# Reading an interface one substitution at a time: a nanobody on a histidine phosphatase family protein

The target is a histidine phosphatase family protein from Weeksellaceae, possibly one domain of a longer chain. Enzymes of this family use a histidine to carry phosphate during catalysis.

Target sequence: MKNLFLMRHAKSKWNENVSDQFRSITEIGEFKTKKIANYIHQNFELKFDKIFSSKAVRAKETSLLVKPILFPNQTIHIEDDLYTFSHYLLDKWIRNLDNELQNVLIFGHNPAFTDITNQLGNDMIYNLSTSGFVWIQFDSDDWKSIQKGKTIKIILPKEIK

The binder is a nanobody of 116 residues, a single antibody domain that reaches its target mainly through three loops, CDR1, CDR2 and CDR3. Residues in both chains are numbered straight along the sequences shown.

Starting design: EVKLVESGGGLVQPGGSLRLSCAASGSLSSFISVGWYRQTPGKQRDLVADILDDGRTNYGDSVKGRFTISRDNTKNTVYLQMNSLKPEDTAVYYCYGIDSDENEYWGQGTQVTVSS

Predicted structure:
């Protein structure tokens, strides 16, 4: 049984003086991220074997906000290949995960995250908003051979008061 | 509103070459990623190539080594040089871009047919 958890990075600042990789998150993005993380902590007992993040500053910052709430004693692994907007490239990365890993959390980007949710899960969404969280479960022993899985939960900031 | 317009498709023999162009109606520099997908009837769109605002490029496995993506920000144009074309490269090729808010933009598509 494999579990894939996705969190799209928090809402980011518009700044024309830095390249995209270095754009940081907003105060409203911080608030919404902590709200989502606290909700997950209160409602689910999730355990992750490994946590990965895109190298983009906004994804790293989001992961660092979530860490003390959901995985305080675990390392965030920075992956250059998770800085992608293509679900094709993201799908390849997921299928190359170590099979010893059962429960994997990744922080990354749209449209790759929206599209991978629709490709690999059984609940269709129009858009995974910033700080949005997805849990997809696969009946497989092997990441490389995963088929369409079951979308266990999708949590969006606007759904939480 | 930004529009992406493809050109350069057509009929070519196996082993031949084509160069696709994608012109952006707005500034190409507003895109963090631009590139190409292709689609055959009844199948999903597959990544062909993309190029990021920092110059990093990515290619689909089936085209790596044969296709080259480039961008010219002064002309607001992205190019796909396709060499050593094969019948399995026959598809509609779509220009594709991602802005800083991670919104998608798609062109109308241009047909590439590789056939003797």

Nothing here has been tested in a laboratory: the structures are modelled, and each effect is called from how a structure prediction model scores the interface.

In the starting model, CDR3 reaches deepest. Binder E102 forms salt bridges with the target's R8 and R58 and hydrogen bonds with its H9 and H109. Beside it, binder I98 rests against the target's F85 and P111, and the backbones of binder S100 and D101 hydrogen-bond to the target's R23 and R8. Binder E104 lies against P111, with its negative charge near that of the target's D115.

The other loops cover neighboring ground. Binder I32 in CDR1 sits against the target's D20 and F85. In CDR2, binder R56 hydrogen-bonds to the backbone of the target's D80 and Y83 but lies near the like-charged K55, while N58 touches L89. The framework helps too: binder L47 covers the target's Y88 and L89, Y37 hydrogen-bonds to S86, and D61 pairs with K92.

Each mutant below carries one substitution and is compared with the incumbent, the best design so far. A mutant that beats the incumbent replaces it; otherwise the incumbent stays.

## 1. S100F

What happens when the small S100 in the binder's CDR3 becomes a large, aromatic phenylalanine?

Predicted affinity decreases, and the starting design remains the incumbent. S100 rests against the target's W14, and its backbone hydrogen-bonds to R23. The model cannot place the mutant reliably, so its new contacts are unknown. One plausible reason is size: phenylalanine may need more room than serine's place offers.

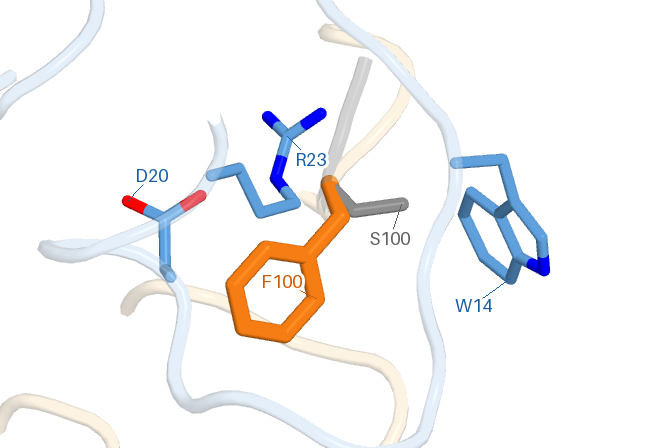
Close-up of S100F laid onto the earlier design's pose, with the old side chain in gray, the new one in orange and target residues W14, D20 and R23 in blue. Each close-up shows one of several predicted models, with close polar atoms joined by dashes; the text counts only contacts that most of the models share.

## 2. I98E

Also in CDR3, can the greasy I98 give way to a charged glutamate?

The substitution is computed to be unfavorable, so the incumbent stays. Isoleucine sits against the target's F85 and P111, two nonpolar side chains. Again the mutant has no dependable modelled position. A negative charge probably suits these nonpolar neighbors poorly.

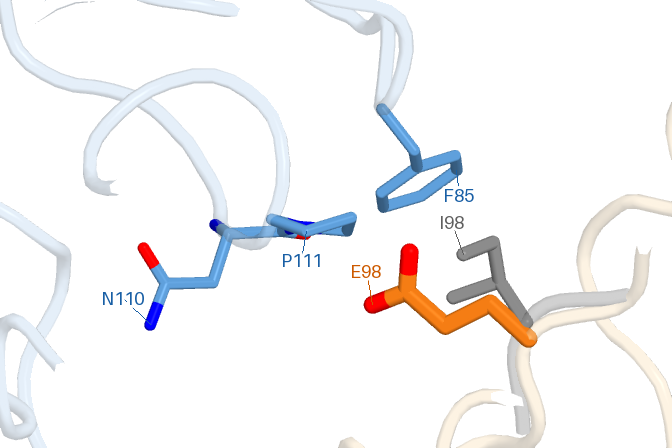
Close-up of I98E laid onto the earlier design's pose, with target residues F85, N110 and P111.

## 3. S33P

How does the binder's CDR1 take a proline in place of S33?

This one is disfavored by the calculation, and the incumbent is kept. S33 makes only a slight contact with the target's F85, so little direct contact was at stake. The mutant's placement is too uncertain to compare. Proline restricts the backbone, which may disturb the loop, though the contacts cannot confirm it.

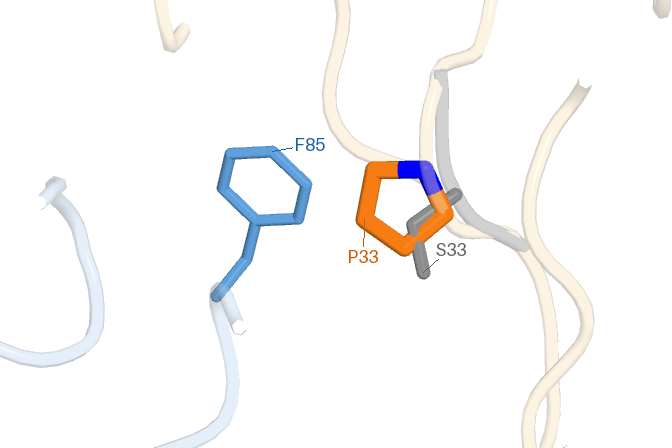
Close-up of S33P laid onto the earlier design's pose, with target residue F85.

## 4. D99L

What if D99 in CDR3, an acidic residue, becomes leucine?

Predicted affinity increases, and this mutant becomes the incumbent. Yet neither D99 nor L99 has a lasting contact with the target. The modelled changes lie elsewhere on the binder: S33 now rests against the target's F85, D53 hydrogen-bonds to Y83, and D54 forms a salt bridge with K55. How position 99 would bring these about is not visible in the contacts, so the gain remains unexplained.

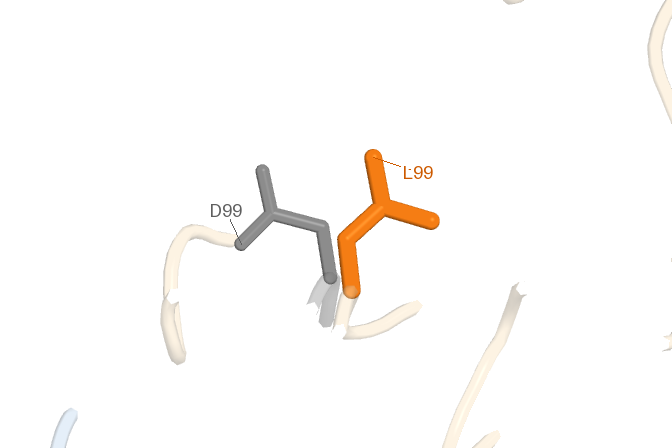
Close-up of D99L, where no target residue is close enough to be drawn.

## 5. D54L

D54 sits in CDR2. Does the new incumbent do better or worse with leucine there?

The substitution is computed to be favorable, and the mutant becomes the incumbent. This comes despite losing D54's salt bridge with the target's K55; L54 only grazes S19, Q21 and F22. Its neighbor D53 changes more, giving up a hydrogen bond to Y83 for one to S19 and settling against S19 and D20. Binder R56 also loses its hydrogen bond to the backbone of Y83. The improved fit of D53 may outweigh the lost contacts.

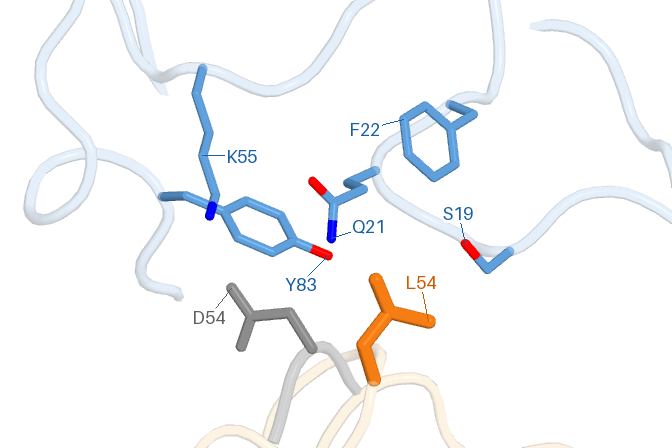
Close-up of D54L, with target residues S19, Q21, F22, K55 and Y83.

## 6. D53S

Next door in CDR2, what does trading D53 for the smaller, uncharged serine do?

Predicted affinity decreases sharply, and the incumbent stands. D53 hydrogen-bonds to the target's S19 and Q21 and to the backbone of D20 and Q21, while also lying against S19, D20 and Y83. With serine, the model finds no position it can trust. Serine is shorter and lacks the negative charge, so it probably cannot replace this network.

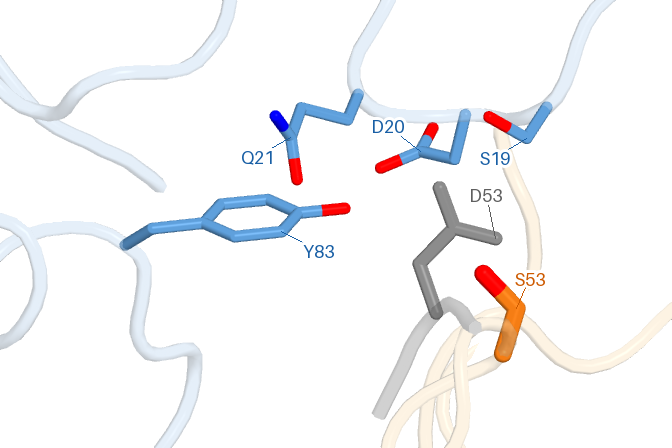
Close-up of D53S, with target residues S19, D20, Q21 and Y83.

## 7. E104R

At the far end of CDR3, how does reversing the charge of E104, from glutamate to arginine, play out?

It is favored by the calculation, giving a new incumbent. E104 rests against the target's P111 with its negative charge near that of D115. R104 keeps the contact with P111 and forms a salt bridge with D115. Replacing repulsion with attraction is the likely reason.

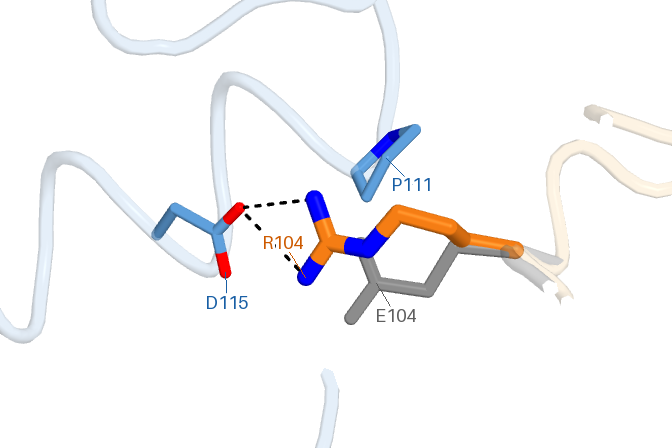
Close-up of E104R, with target residues P111 and D115.

## 8. R104N

Could the same position manage with asparagine, which is polar but uncharged?

The calculation strongly disfavors it, and R104 stays in the incumbent. N104 still lies against the target's P111, but the salt bridge with D115 is gone. Since the packing survives, the lost charge pairing is the likeliest cause.

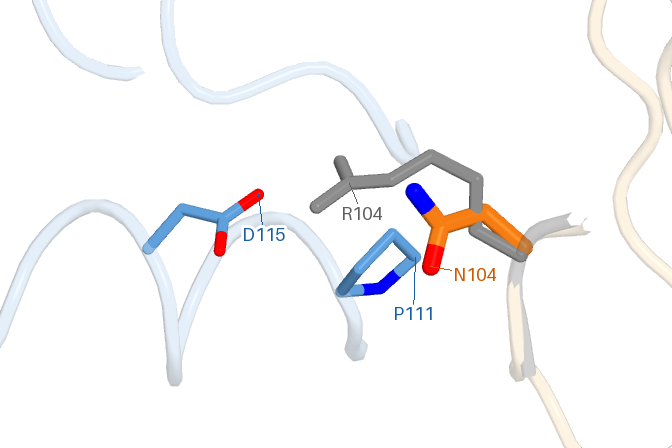
Close-up of R104N, with target residues P111 and D115.

## 9. D53L

Back in CDR2, what if D53 becomes leucine, similar in size but greasy?

Predicted affinity falls by a large margin, so the incumbent is unchanged. D53's hydrogen bonds to the target's S19 and Q21, and to the backbone of D20 and Q21, all disappear, as does its packing. L53 finds no stable contact of its own. A nonpolar side chain cannot make those hydrogen bonds, which probably explains much of the loss.

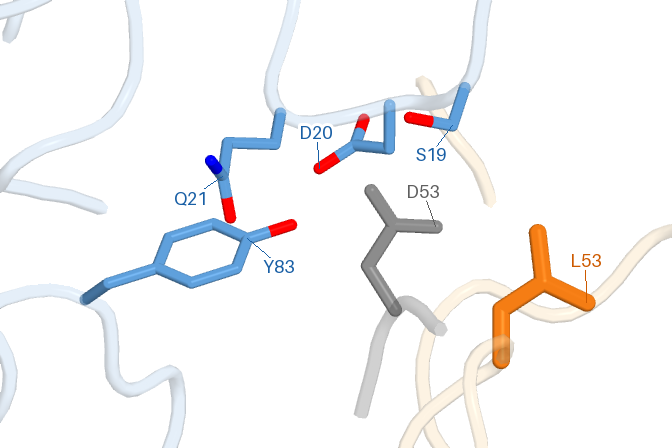
Close-up of D53L, with target residues S19, D20, Q21 and Y83.

## 10. I98F

If I98 in CDR3 stays hydrophobic but grows into an aromatic phenylalanine, is that an improvement?

It is computed to be strongly unfavorable, and the incumbent holds. F98 still rests against the target's F85 and P111, so the local contacts look intact. The damage appears among its neighbors: the backbone hydrogen bonds of binder S100 to R23 and D101 to R8 are lost, as is E102's hydrogen bond to H9. A new contact between binder L54 and the target's F22 does not make up for this. The bulkier ring may push the rest of the loop out of place.

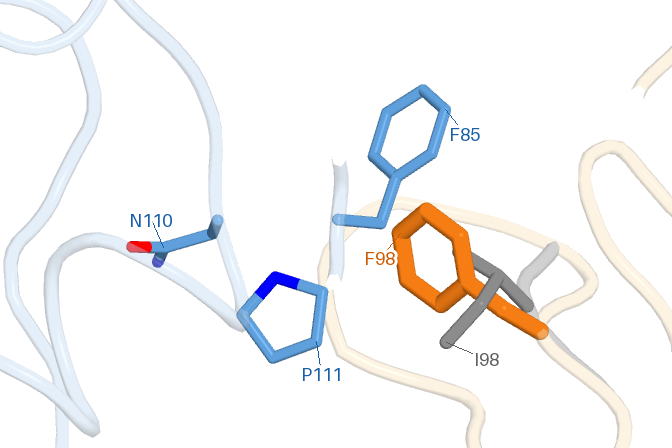
Close-up of I98F, with target residues F85, N110 and P111.

## 11. D53K

What does a positive charge do at position 53 of CDR2, with lysine replacing aspartate?

Predicted affinity drops heavily, leaving the incumbent in place. K53 has no steady contact with the target, and all of D53's bonds to S19, D20 and Q21 are gone. Binder R56 regains a hydrogen bond to the backbone of Y83, which is not enough to compensate. The reversed charge probably cannot serve partners that suited an aspartate.

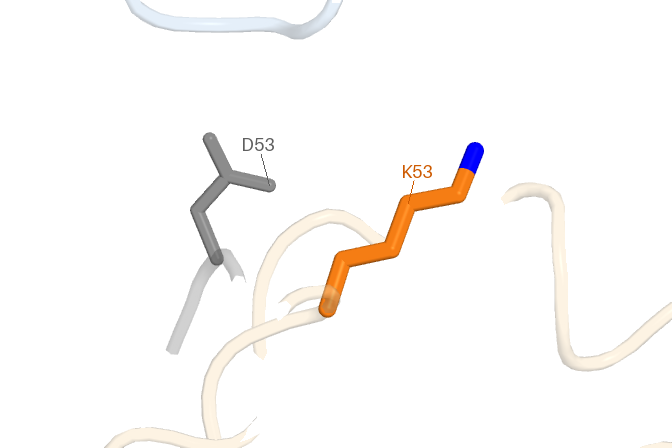
Close-up of D53K with the old binder laid onto the new pose, where no target residue is close enough to be drawn.

## 12. I32G

How much does the side chain of I32 in CDR1 matter if glycine removes it?

The substitution is disfavored by the calculation, so the incumbent remains. I32 rests against the target's D20 and F85; G32 makes only faint contact with D20, Y83 and F85. Elsewhere, binder L54 gains packing on Q21, and D53 gains a hydrogen bond to Y83 but comes close to the like-charged D20. The missing nonpolar bulk is the simplest explanation.

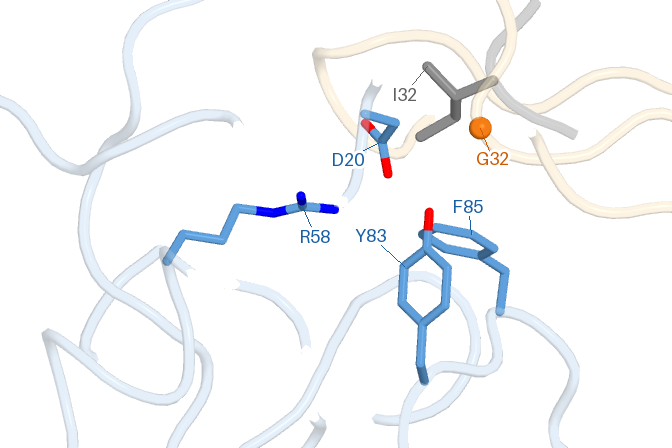
Close-up of I32G, with target residues D20, R58, Y83 and F85.

## 13. S33R

Can CDR1 accommodate a long, charged arginine where S33 sits?

Predicted affinity decreases greatly, and the incumbent is retained. The whole binder shifts in the model. S33's packing on the target's F85 shrinks to a light touch, while the framework loses Y37's hydrogen bond to S86 and L47's packing on Y88 and L89. New contacts from binder S29 to E16 and S100 to W14 do not offset this. Arginine's size is a likely cause of the shift.

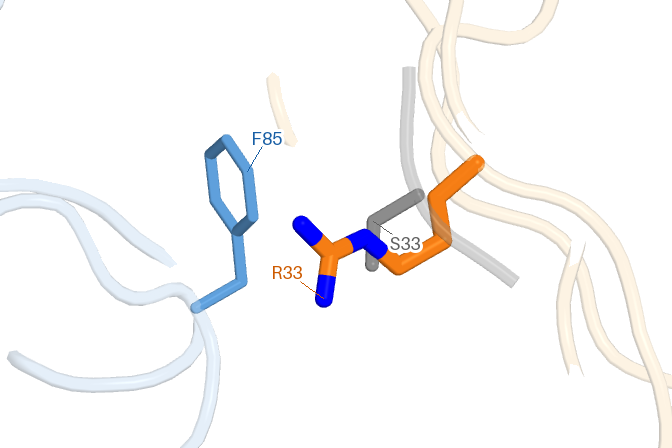
Close-up of S33R, with target residue F85.

## 14. L54D

With R104 now in place, what happens if L54 in CDR2 returns to aspartate?

It is computed to be unfavorable, so the incumbent keeps L54. D54 does recover the salt bridge with the target's K55. However, binder D53 loses its hydrogen bonds to S19 and to the backbone of Q21, along with its packing on S19, and nears the like-charged D20. R56 and S100 gain contacts with Y83 and W14. As before, the state of D53 seems to matter more than the K55 salt bridge.

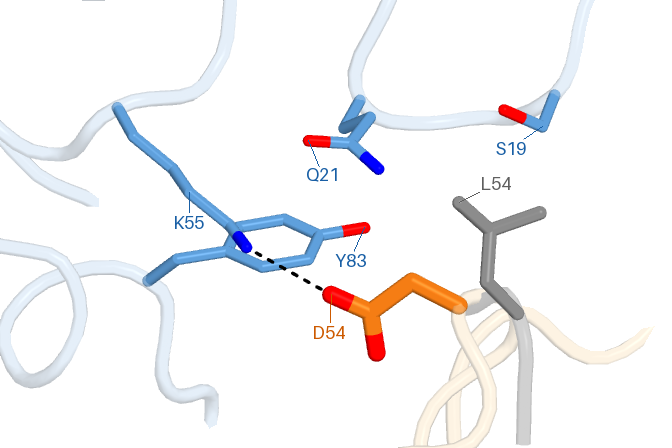
Close-up of L54D, with target residues S19, Q21, K55 and Y83.

## 15. D53N

Asparagine nearly matches aspartate in shape but has no charge. Is it close enough at position 53?

No: the calculation disfavors it by a wide margin, and the incumbent stays. N53 keeps no steady contact with the target, losing the bonds to S19, D20 and Q21. Binder L54 gains packing on S19, a small return. Because the two side chains are so alike in size, the negative charge itself appears important.

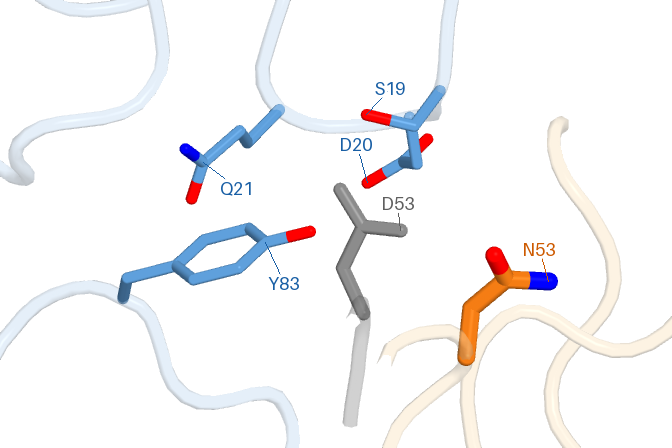
Close-up of D53N, with target residues S19, D20, Q21 and Y83.

## 16. I32N

What if I32 in CDR1 becomes asparagine, which can form hydrogen bonds?

Predicted affinity decreases, and the incumbent is unchanged. N32 still rests against the target's D20 and F85 and even adds a hydrogen bond to D20, while binder S100 and D101 gain packing on W14. More contacts, then, do not mean a better prediction. The polar side chain may simply suit F85 less well than isoleucine.

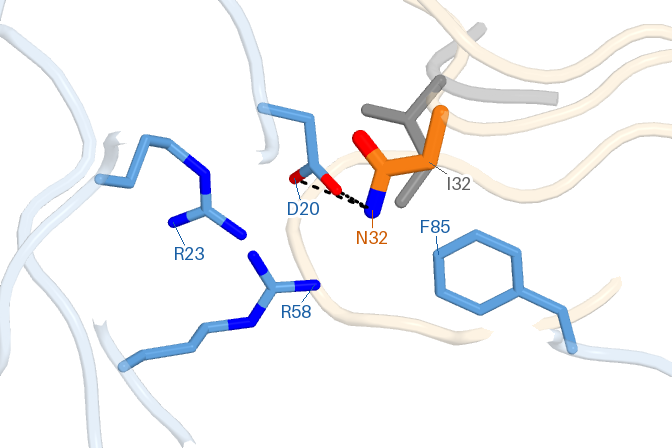
Close-up of I32N, with target residues D20, R23, R58 and F85.

## 17. L52M

Finally, does CDR2 notice when L52 becomes methionine, another flexible nonpolar residue?

Hardly: predicted affinity is essentially unchanged, and the incumbent stays. L52 sits against the target's Y83 and F85; M52 does the same and also touches T84. The similar size and greasiness of the two side chains fit this neutral result.

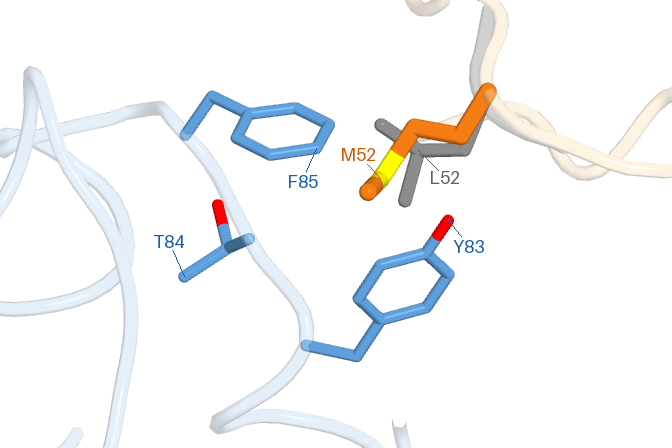
Close-up of L52M, with target residues Y83, T84 and F85.

## The best design

The overall best is the incumbent with D99L, D54L and E104R, predicted to be far better than the starting design.

Final design: EVKLVESGGGLVQPGGSLRLSCAASGSLSSFISVGWYRQTPGKQRDLVADILDLGRTNYGDSVKGRFTISRDNTKNTVYLQMNSLKPEDTAVYYCYGILSDENRYWGQGTQVTVSS

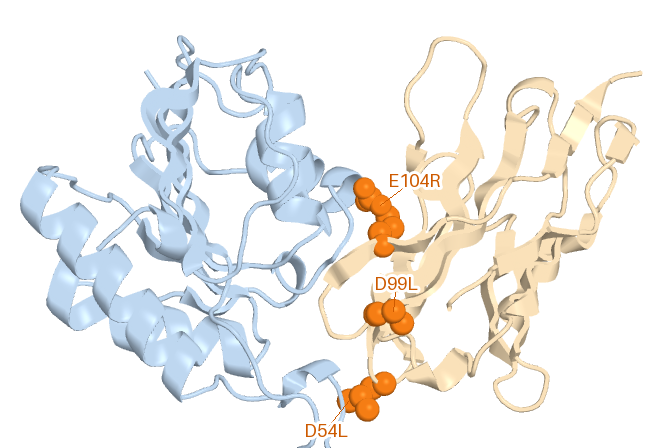
The whole final complex, with the target in pale blue, the binder in pale orange and the side chains that differ from the start as orange spheres.

## What this target wants from a binder

The predictions favor a negative charge at binder position 53, facing the target's S19, D20 and Q21. Serine, leucine, lysine and asparagine all fare far worse there, so aspartate is best left alone. At neighboring position 54, leucine is favored over aspartate in both comparisons, even though aspartate can pair with K55. A new salt bridge is a poor bargain if it unsettles D53.

Position 104 calls for a positive charge beside the target's D115. Arginine beats glutamate, and asparagine falls well short of arginine despite still touching P111.

Around the target's F85, the predictions favor nonpolar side chains of the right size. Isoleucine at 98 outperforms both charged glutamate and bulkier phenylalanine, and isoleucine at 32 outperforms glycine and asparagine. Position 52 is more tolerant, accepting leucine or methionine. At 33, serine is preferred to proline and arginine, and at 100, serine is preferred to phenylalanine, so bulky or rigid replacements look risky at these sites.

E102, with its links to the target's R8, R58, H9 and H109, appears central to the modelled interface, but it was never varied, so its importance is inferred from contacts alone. Leucine at 99 is favored over aspartate for reasons the contacts do not reveal.